User: What surface does this 94-residue minibinder cover on its target, an ester cyclase from Flavobacteriaceae?

Target sequence: MKTIENRKKVAEEFFRAYKNQDIKKAISLASKEGTFRYIPLGENGIGKIKGEEGTTWADIATALIGSFPDLTNDVKNISIDNQGNAIVQVFIGGTQEKEILGIPSKGKYYNVEHLFILNINDDGLIERITSYWDNWDWFQQIGYNPS

Starting binder sequence: SDDFDEDWSEAIVRAIARIMLKKRKRVLEFFAEGLGERNEELERLFDELEELYNADEFDSKRAQEVIRKIYRLKHRLAGRLSPESQRIFRLYFK

Folding the sequences together gives this model.
């Protein structure tokens, strides 16, 4: 069982690792069977946090860093709810240098507010990552018109 | 269809509401253009969510209900769009 302060530290370590582009460290904070859901990506945004089955959160984060080599995050708030979940307001952004997901690079910078919900289990490991953001805003900032 | 079916804490409901409200104008404009008319139910639901979000006392249970209704209505309306507009909905407006 983890205290509120310990759960907050797990969320802080996760985003610090992500900010340092240390994806191995970030996923070490997750349980082996942990899952993620990036709501704006629909079916393409569901999977395991780590491992070799399907597209993982680690794969997506790594692809983003590859396409946005200056990818970073600015955590504005972390709170722990009455179920022990970490509720994170974070701005994620970077400058696109390579194509990602069929989106050609126009060399543009983005900075988009994200909600992250980290479900942390009694062992202090992240068991689920849920995220929600304005995907239209992201596409507008990077100059993508998918018509 | 089931992204918002979970029972959420007040903190989660407030955070979702904030992001949904930031998207409000673009969502309303997208459906109005795609369907050829404003959707009064969707506008009313967004009006209610905004009132709940800005209230001195946050009724998180009602706000969660309104969030679910907005989400379900958007998906139902998307089914009435052209195939091209349905693709745009999936990319932009979930």
């Amino acid at each position: 069982m983890k205290t509120i302060e310990n759960r907050k530290k797990v969320a802080e370590e996760f985003f610090r690792a992500y900010k340092n582009q240390d994806i191995k460290k970030a996923i070490s904070l997750a349980s082996k069977e942990g899952t993620f859901r990036y709501i704006p990506l629909g079916e393409n945004g569901i999977g395991k946090i780590k491992g070799e089955e399907g597209t993982t959160w680690a794969d997506i984060a790594t692809a983003l860093i590859g396409s946005f080599p200056d990818l970073t995050n600015d955590v504005k708030n972390i709170s722990i709810d009455n179920q022990g979940n970490a509720i994170v307001q974070v701005f994620i952004g970077g400058t696109q240098e390579k194509e990602i997901l069929g989106i050609p690079s126009k060399g543009k910078y983005y900075n988009v507010e994200h909600l992250f919900i980290l479900n942390i289990n009694d062992d202090g490991l992240i068991e689920r990552i849920t995220s929600y953001w304005d995907n239209w805003d992201w596409f507008q900032q990077i100059g993508y018109n998918p018509s | 269809s089931d992204d918002f079916d979970e029972d959420w804490s007040e903190a989660i409901v407030r955070a979702i509401a904030r992001i949904m409200l930031k998207k409000r104008k673009r969502v309303l404009e997208f459906f109005a253009e795609g369907l050829g008319e404003r959707n009064e139910e969707l506008e009313r639901l967004f009006d209610e969510l905004e009132e709940l979000y800005n209230a001195d006392e946050f009724d998180s249970k009602r706000a969660q209900e309104v969030i679910r209704k907005i989400y379900r209505l958007k998906h139902r309306l998307a089914g009435r769009l052209s195939p091209e507009s349905q693709r745009i909905f999936r990319l932009y407006f979930k």

Model: The binder's first helix lies across target strands bearing Ile87, Glu113, Leu115, Ile117 and Tyr132. Its N-terminal loop reaches the target's Arg37, Ile39 and Arg128, while its fourth helix meets the target's Trp136, Phe139 and Pro146. All structures and binding outcomes here are computed predictions, not measurements.

User: How would isoleucine in place of the binder's Ala15 change the interaction with the target?

Model: It would weaken it greatly, according to the prediction. Either side chain rests on the target's Leu115, but the mutant loses the hydrogen bond from binder Ser9 to target Asp81 and the contact between binder Met20 and target Tyr132. The bulkier, branched side chain probably pushes the helix out of position.

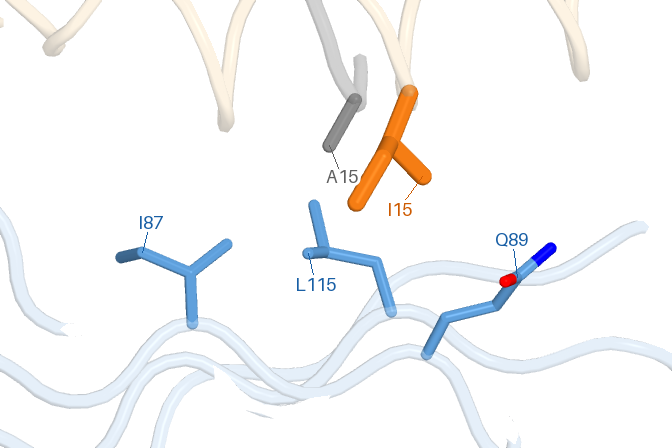
Isoleucine (orange) in place of the binder's Ala15 (gray), with target residues Ile87, Gln89 and Leu115 in blue. In every panel, a dashed line is a polar contact in that particular model; only those that persist from model to model count as bonds in the text.

User: Is alanine in place of the binder's Ile19 expected to be affinity-enhancing or affinity-reducing?

Model: It is expected to be neither. Isoleucine touches the target's Tyr132 and Trp133, whereas alanine reaches only Tyr132. Binder Lys23 now also leans on that tyrosine, which may compensate.

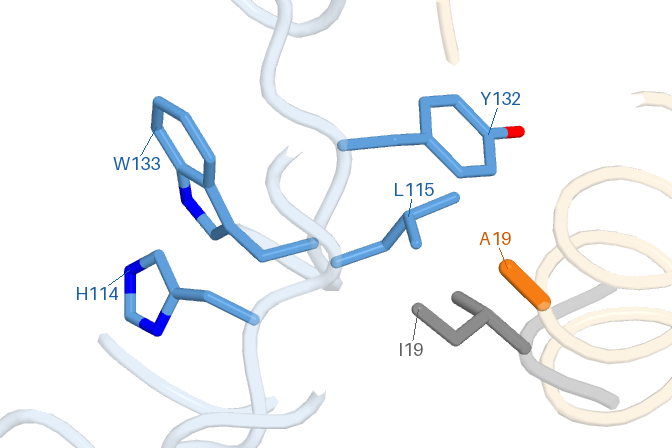
Alanine in place of binder Ile19, with target Leu115, Tyr132 and Trp133.

User: Is the mutant with phenylalanine in place of binder Leu91 worse at binding than the running best, still the starting design?

Model: No, it is predicted to be equivalent. This fourth-helix position keeps its backbone hydrogen bond to target Asn135 and its packing against target Phe139 and Pro146. Binder Tyr92 gains a hydrogen bond to the backbone of target Tyr144, without evident benefit.

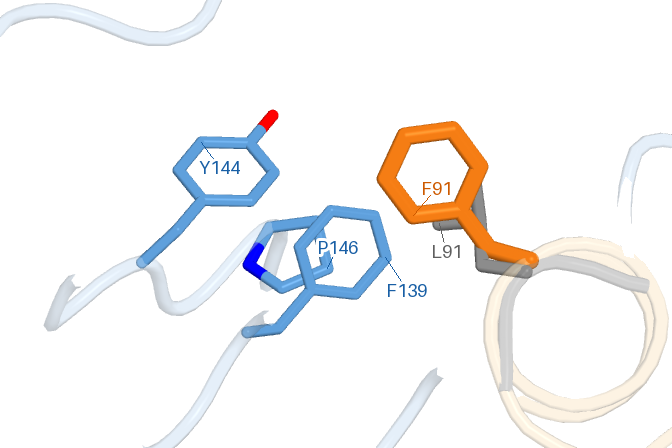
Phenylalanine in place of binder Leu91, with target Phe139, Tyr144 and Pro146.

User: Is methionine in place of the binder's Asp3 deleterious to binding?

Model: No, it is modelled as neutral. The loop aspartate lies against the target's Arg37 and Ile39, forming a salt bridge with the arginine. Methionine gives up Arg37 and touches the target's Ile39 and Thr130, apparently an even exchange of charge pairing for packing.

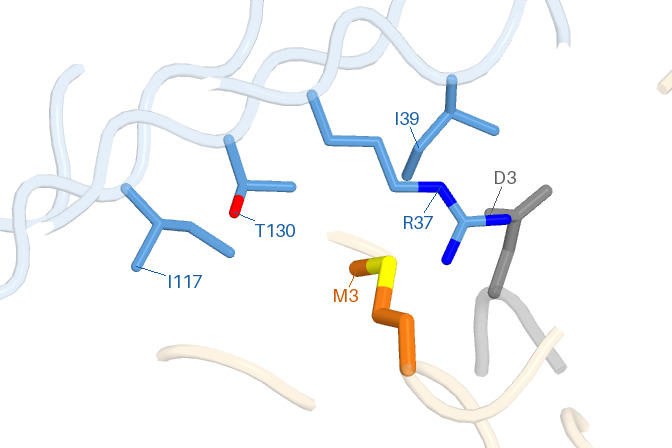
Methionine in place of binder Asp3, with target Arg37, Ile39 and Thr130.

User: How would tryptophan in place of Arg18 change the binder's engagement with the target?

Model: It leaves predicted engagement about unchanged. This first-helix arginine forms a salt bridge with target Glu113, and tryptophan lies against that glutamate instead. Binder Ile16, Lys23 and Arg87 gain contacts while binder Asp3, Ile19 and Met20 lose some, so the changes may cancel.

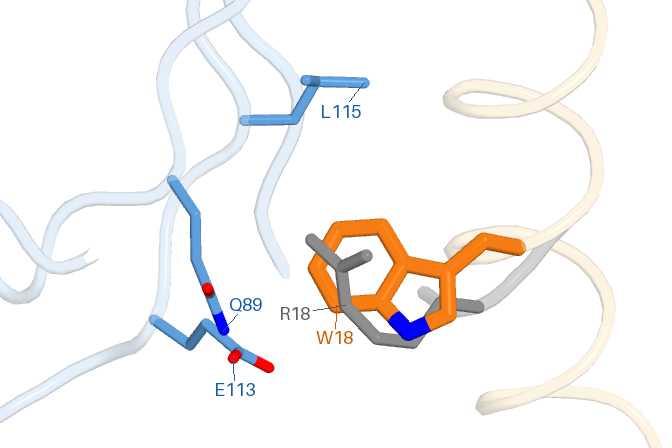
Tryptophan in place of binder Arg18, with target Gln89, Glu113 and Leu115.

User: Categorise arginine in place of the binder's Lys23: affinity-enhancing, affinity-reducing or affinity-neutral.

Model: Affinity-neutral, as computed. Both long, positive side chains reach from the first helix to hydrogen-bond with target Tyr132 and rest against target Asp134, so the chemistry hardly changes.

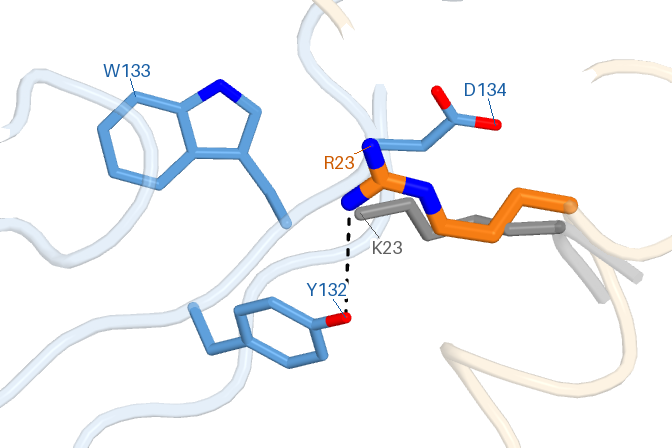
Arginine in place of binder Lys23, with target Tyr132, Trp133 and Asp134.

User: How would phenylalanine in place of the binder's Glu6 change the interaction?

Model: It likely wouldn't change it, going by the prediction. The loop loses its salt bridge to target Arg128, and the ring finds no lasting partner. That charge pair seems to add little, as is common when water competes for both charges.

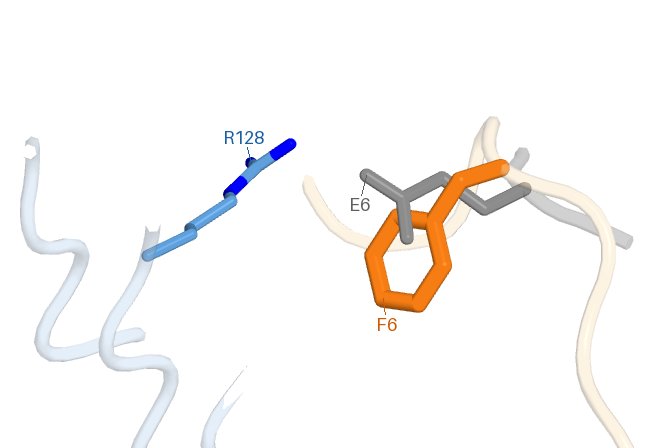
Phenylalanine in place of binder Glu6, with target Arg128.

User: Is leucine in place of the binder's Glu84 expected to enhance or reduce affinity?

Model: It is expected to do neither. This fourth-helix glutamate only grazes target Ser147, and leucine makes no persistent contact, so the position looks peripheral.

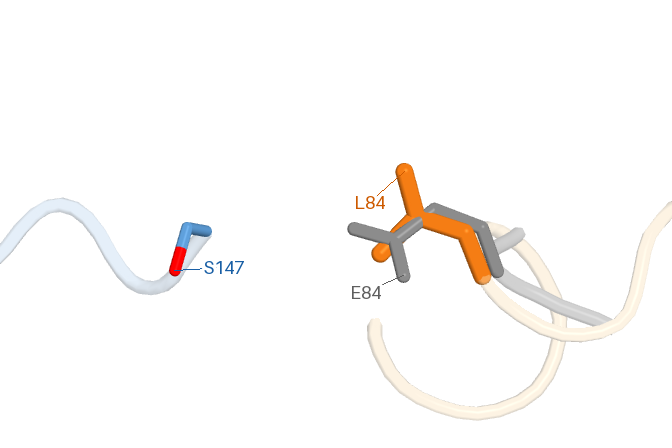
Leucine in place of binder Glu84, with target Ser147.

User: Is the mutant with glutamine in place of binder Lys23 worse at binding than the running best?

Model: No, it is predicted to be better, and it becomes the running best. Glutamine stays against target Asp134 and hydrogen-bonds to it, whereas lysine bonds to target Tyr132. Since arginine keeps lysine's contacts and brings no gain, a shorter, neutral amide donating to the aspartate plausibly fits this spot better.

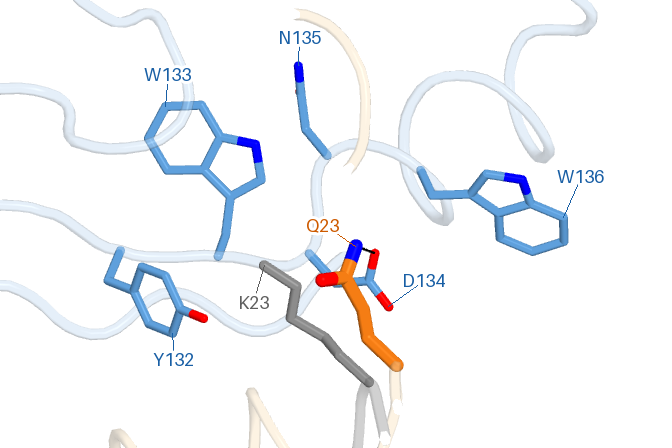
Glutamine in place of binder Lys23, with target Tyr132, Asp134 and Trp136.

User: With Gln23 carried forward, is alanine in place of the binder's Ile16 deleterious to binding?

Model: Yes, it is predicted to be severely deleterious. From the first helix, isoleucine covers the target's Leu115 and Tyr132, while alanine retains only Tyr132. Binder Ile19 picks up a contact with target Leu115, but in this design the truncation probably leaves a poorly filled hydrophobic space.

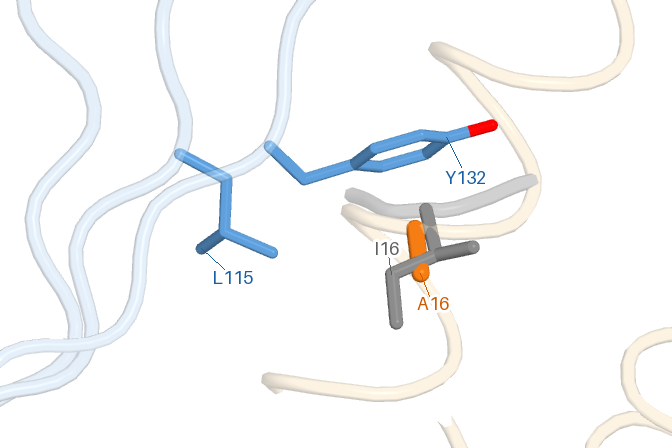
Alanine in place of binder Ile16, with target Leu115 and Tyr132.

User: How would proline in place of Leu91 change the binder's engagement?

Model: It weakens the modelled engagement. The backbone hydrogen bond to target Asn135 and the contact with target Phe139 survive, but the contact with target Pro146 goes. Proline also restricts the backbone and lacks an amide hydrogen, so it may distort the end of the fourth helix.

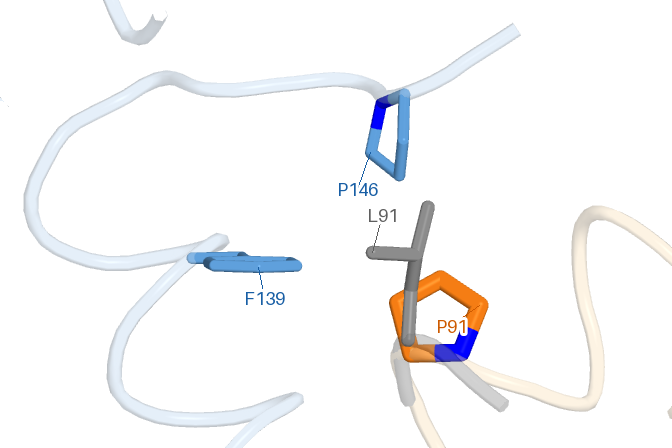
Proline in place of binder Leu91, with target Phe139 and Pro146.

User: Categorise alanine in place of the binder's Arg18: affinity-enhancing, affinity-reducing or affinity-neutral.

Model: Affinity-reducing, by prediction. The salt bridge to target Glu113 disappears and nothing replaces it. Tryptophan is tolerated here in the starting design, which suggests that reaching the glutamate matters more than carrying a positive charge.

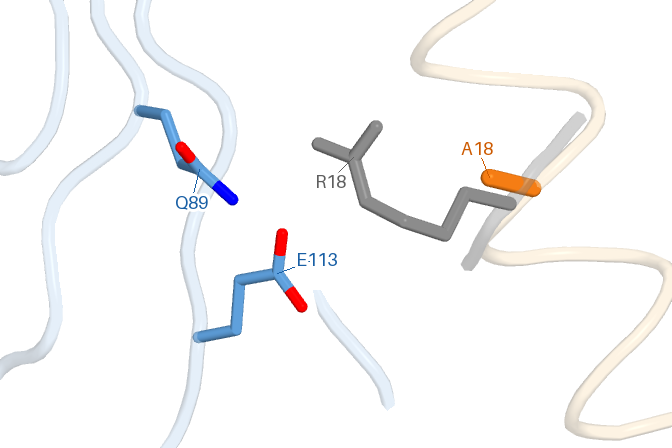
Alanine in place of binder Arg18, with target Gln89 and Glu113.

User: How would arginine in place of the binder's Ile12 change the interaction?

Model: It would weaken it sharply in the prediction. This first-helix isoleucine sits on the target's Ile87 and Ile117, and arginine keeps only Ile117. Although binder Ala11 now meets Ile87, binder Asp3 and Phe4 lose their respective contacts with target Ile39 and Tyr132. A long, charged side chain on this hydrophobic patch likely displaces the neighbouring loop.

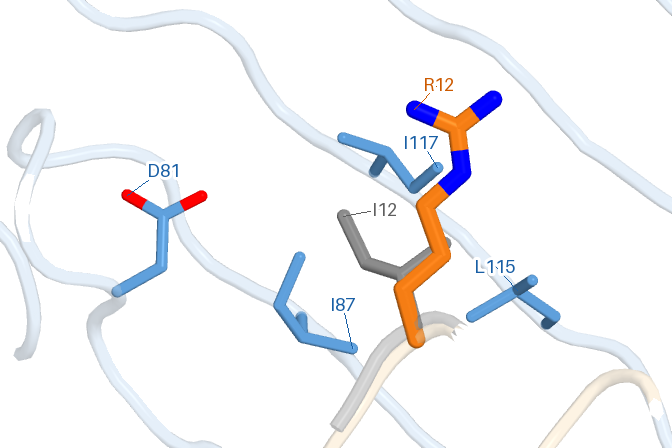
Arginine in place of binder Ile12, with target Asp81, Ile87 and Ile117.

User: Is alanine in place of the binder's Ile12 expected to be affinity-enhancing or affinity-reducing?

Model: It is expected to be enhancing, and it joins Gln23 in the running best. Despite its size, alanine still touches the target's Ile87 and Ile117. Binder Ala11 gains contact with Ile87 and binder Trp8 with target Thr130, though binder Ser9 loses its hydrogen bond to target Asp81. A small nonpolar side chain may let the helix settle closer to the strands.

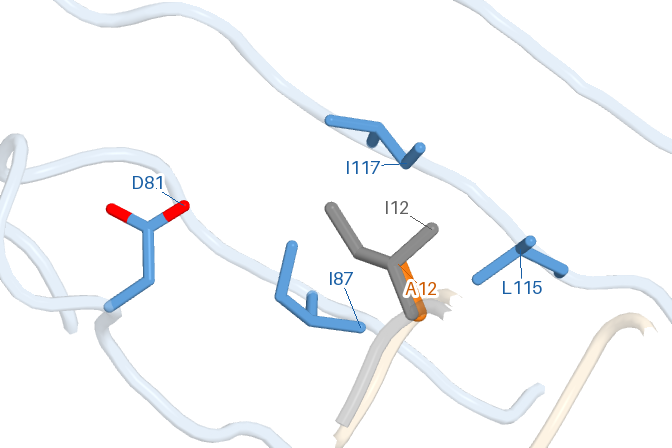
Alanine in place of binder Ile12, with target Asp81, Ile87 and Ile117.

User: On that background, is the mutant with alanine in place of binder Ile16 worse at binding than the running best?

Model: No, it is predicted to be better, and the mutation is carried forward. Alanine again keeps target Tyr132 and loses target Leu115, but now binder Trp8 moves from the target's Thr130 onto its Ile39 and Leu115. This mutant differs from the earlier, much poorer Ala16 mutant only at binder position 12. Alanine there plausibly allows the tryptophan to cover the surface that Ile16 vacates.

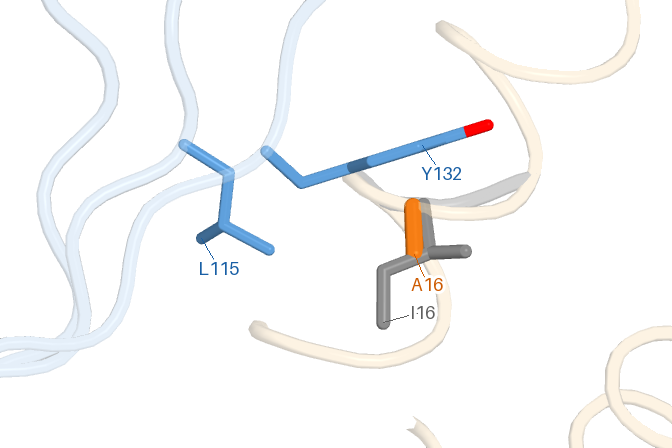
Alanine in place of binder Ile16, with target Leu115 and Tyr132.

User: Is arginine in place of the binder's Leu91 deleterious to binding?

Model: No, it is computed to be neutral. Arginine preserves the backbone hydrogen bond to target Asn135 and the packing against target Phe139, trading the target's Pro146 for a hydrogen bond to its Tyr144. Proline's poorer result may therefore reflect backbone strain, or losing Pro146 with nothing in return.

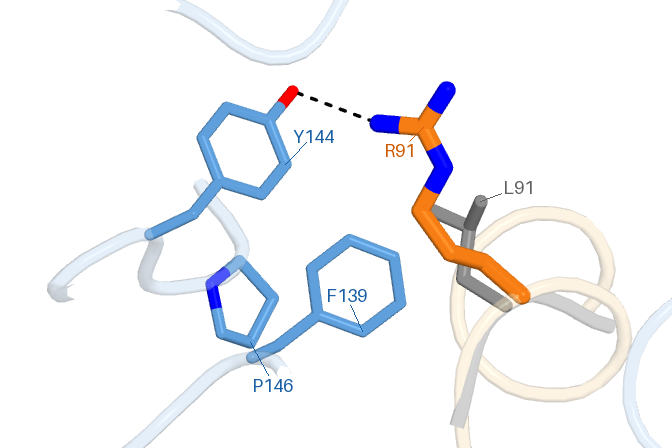
Arginine in place of binder Leu91, with target Phe139, Tyr144 and Pro146.

User: How would isoleucine in place of Arg26 change the binder's engagement?

Model: It leaves predicted engagement essentially unchanged. In the running best, this first-helix arginine rests on target Trp136, without the salt bridge to target Asp134 that it makes in the starting design. Isoleucine touches the same ring, so nonpolar contact seems sufficient.

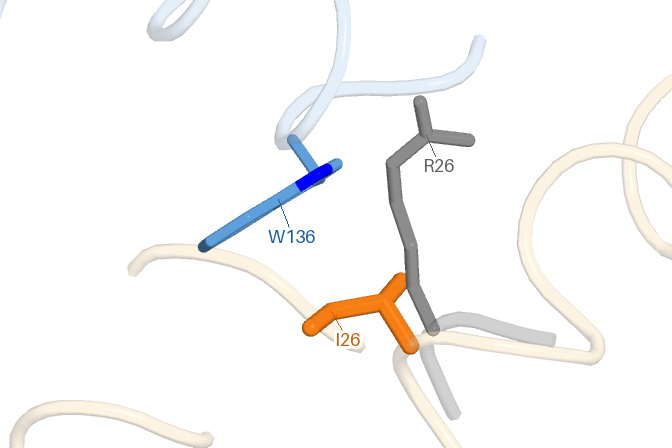
Isoleucine in place of binder Arg26, with target Trp136.

User: Which design is best overall?

Model: It is the binder with alanine in place of Ile12, alanine in place of Ile16 and glutamine in place of Lys23. It is predicted to bind far better than the starting design, and its interface is modelled with confidence.

Final binder sequence: SDDFDEDWSEAAVRAAARIMLKQRKRVLEFFAEGLGERNEELERLFDELEELYNADEFDSKRAQEVIRKIYRLKHRLAGRLSPESQRIFRLYFK

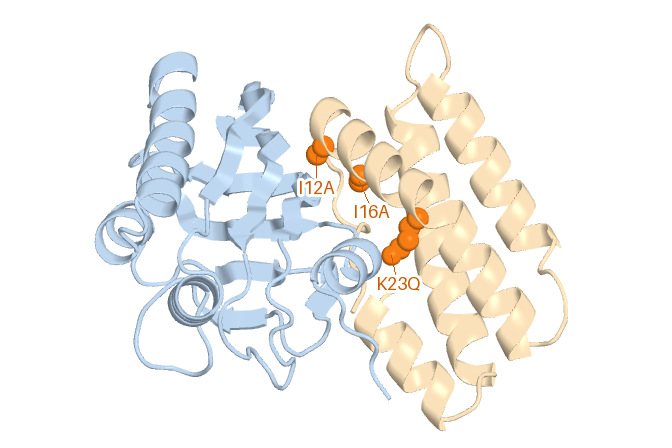
The final complex, with the target in pale blue, the binder in pale orange and the side chains that differ from the start as orange spheres.

User: What does this target want from a binder?

Model: The predictions favor a helix that presents small nonpolar side chains to the target's Ile87, Leu115, Ile117 and Tyr132. Alanines at binder positions 12, 15 and 16 provide that face, with binder Trp8 packing alongside. These positions depend on one another: alanine at 16 is favored with alanine at 12, but strongly disfavored with isoleucine there.

Further along the helix, the predictions favor a side chain at binder position 18 long enough to reach target Glu113, and glutamine at 23 to hydrogen-bond with target Asp134. Binder position 91 accepts leucine, phenylalanine or arginine against target Phe139. The substitutions at binder positions 3, 6, 19, 26 and 84 make little predicted difference.

In the binder, the predictions argue against added bulk at 15, a long charged side chain at 12, truncation at 18, proline at 91, and trimming 16 while 12 remains isoleucine.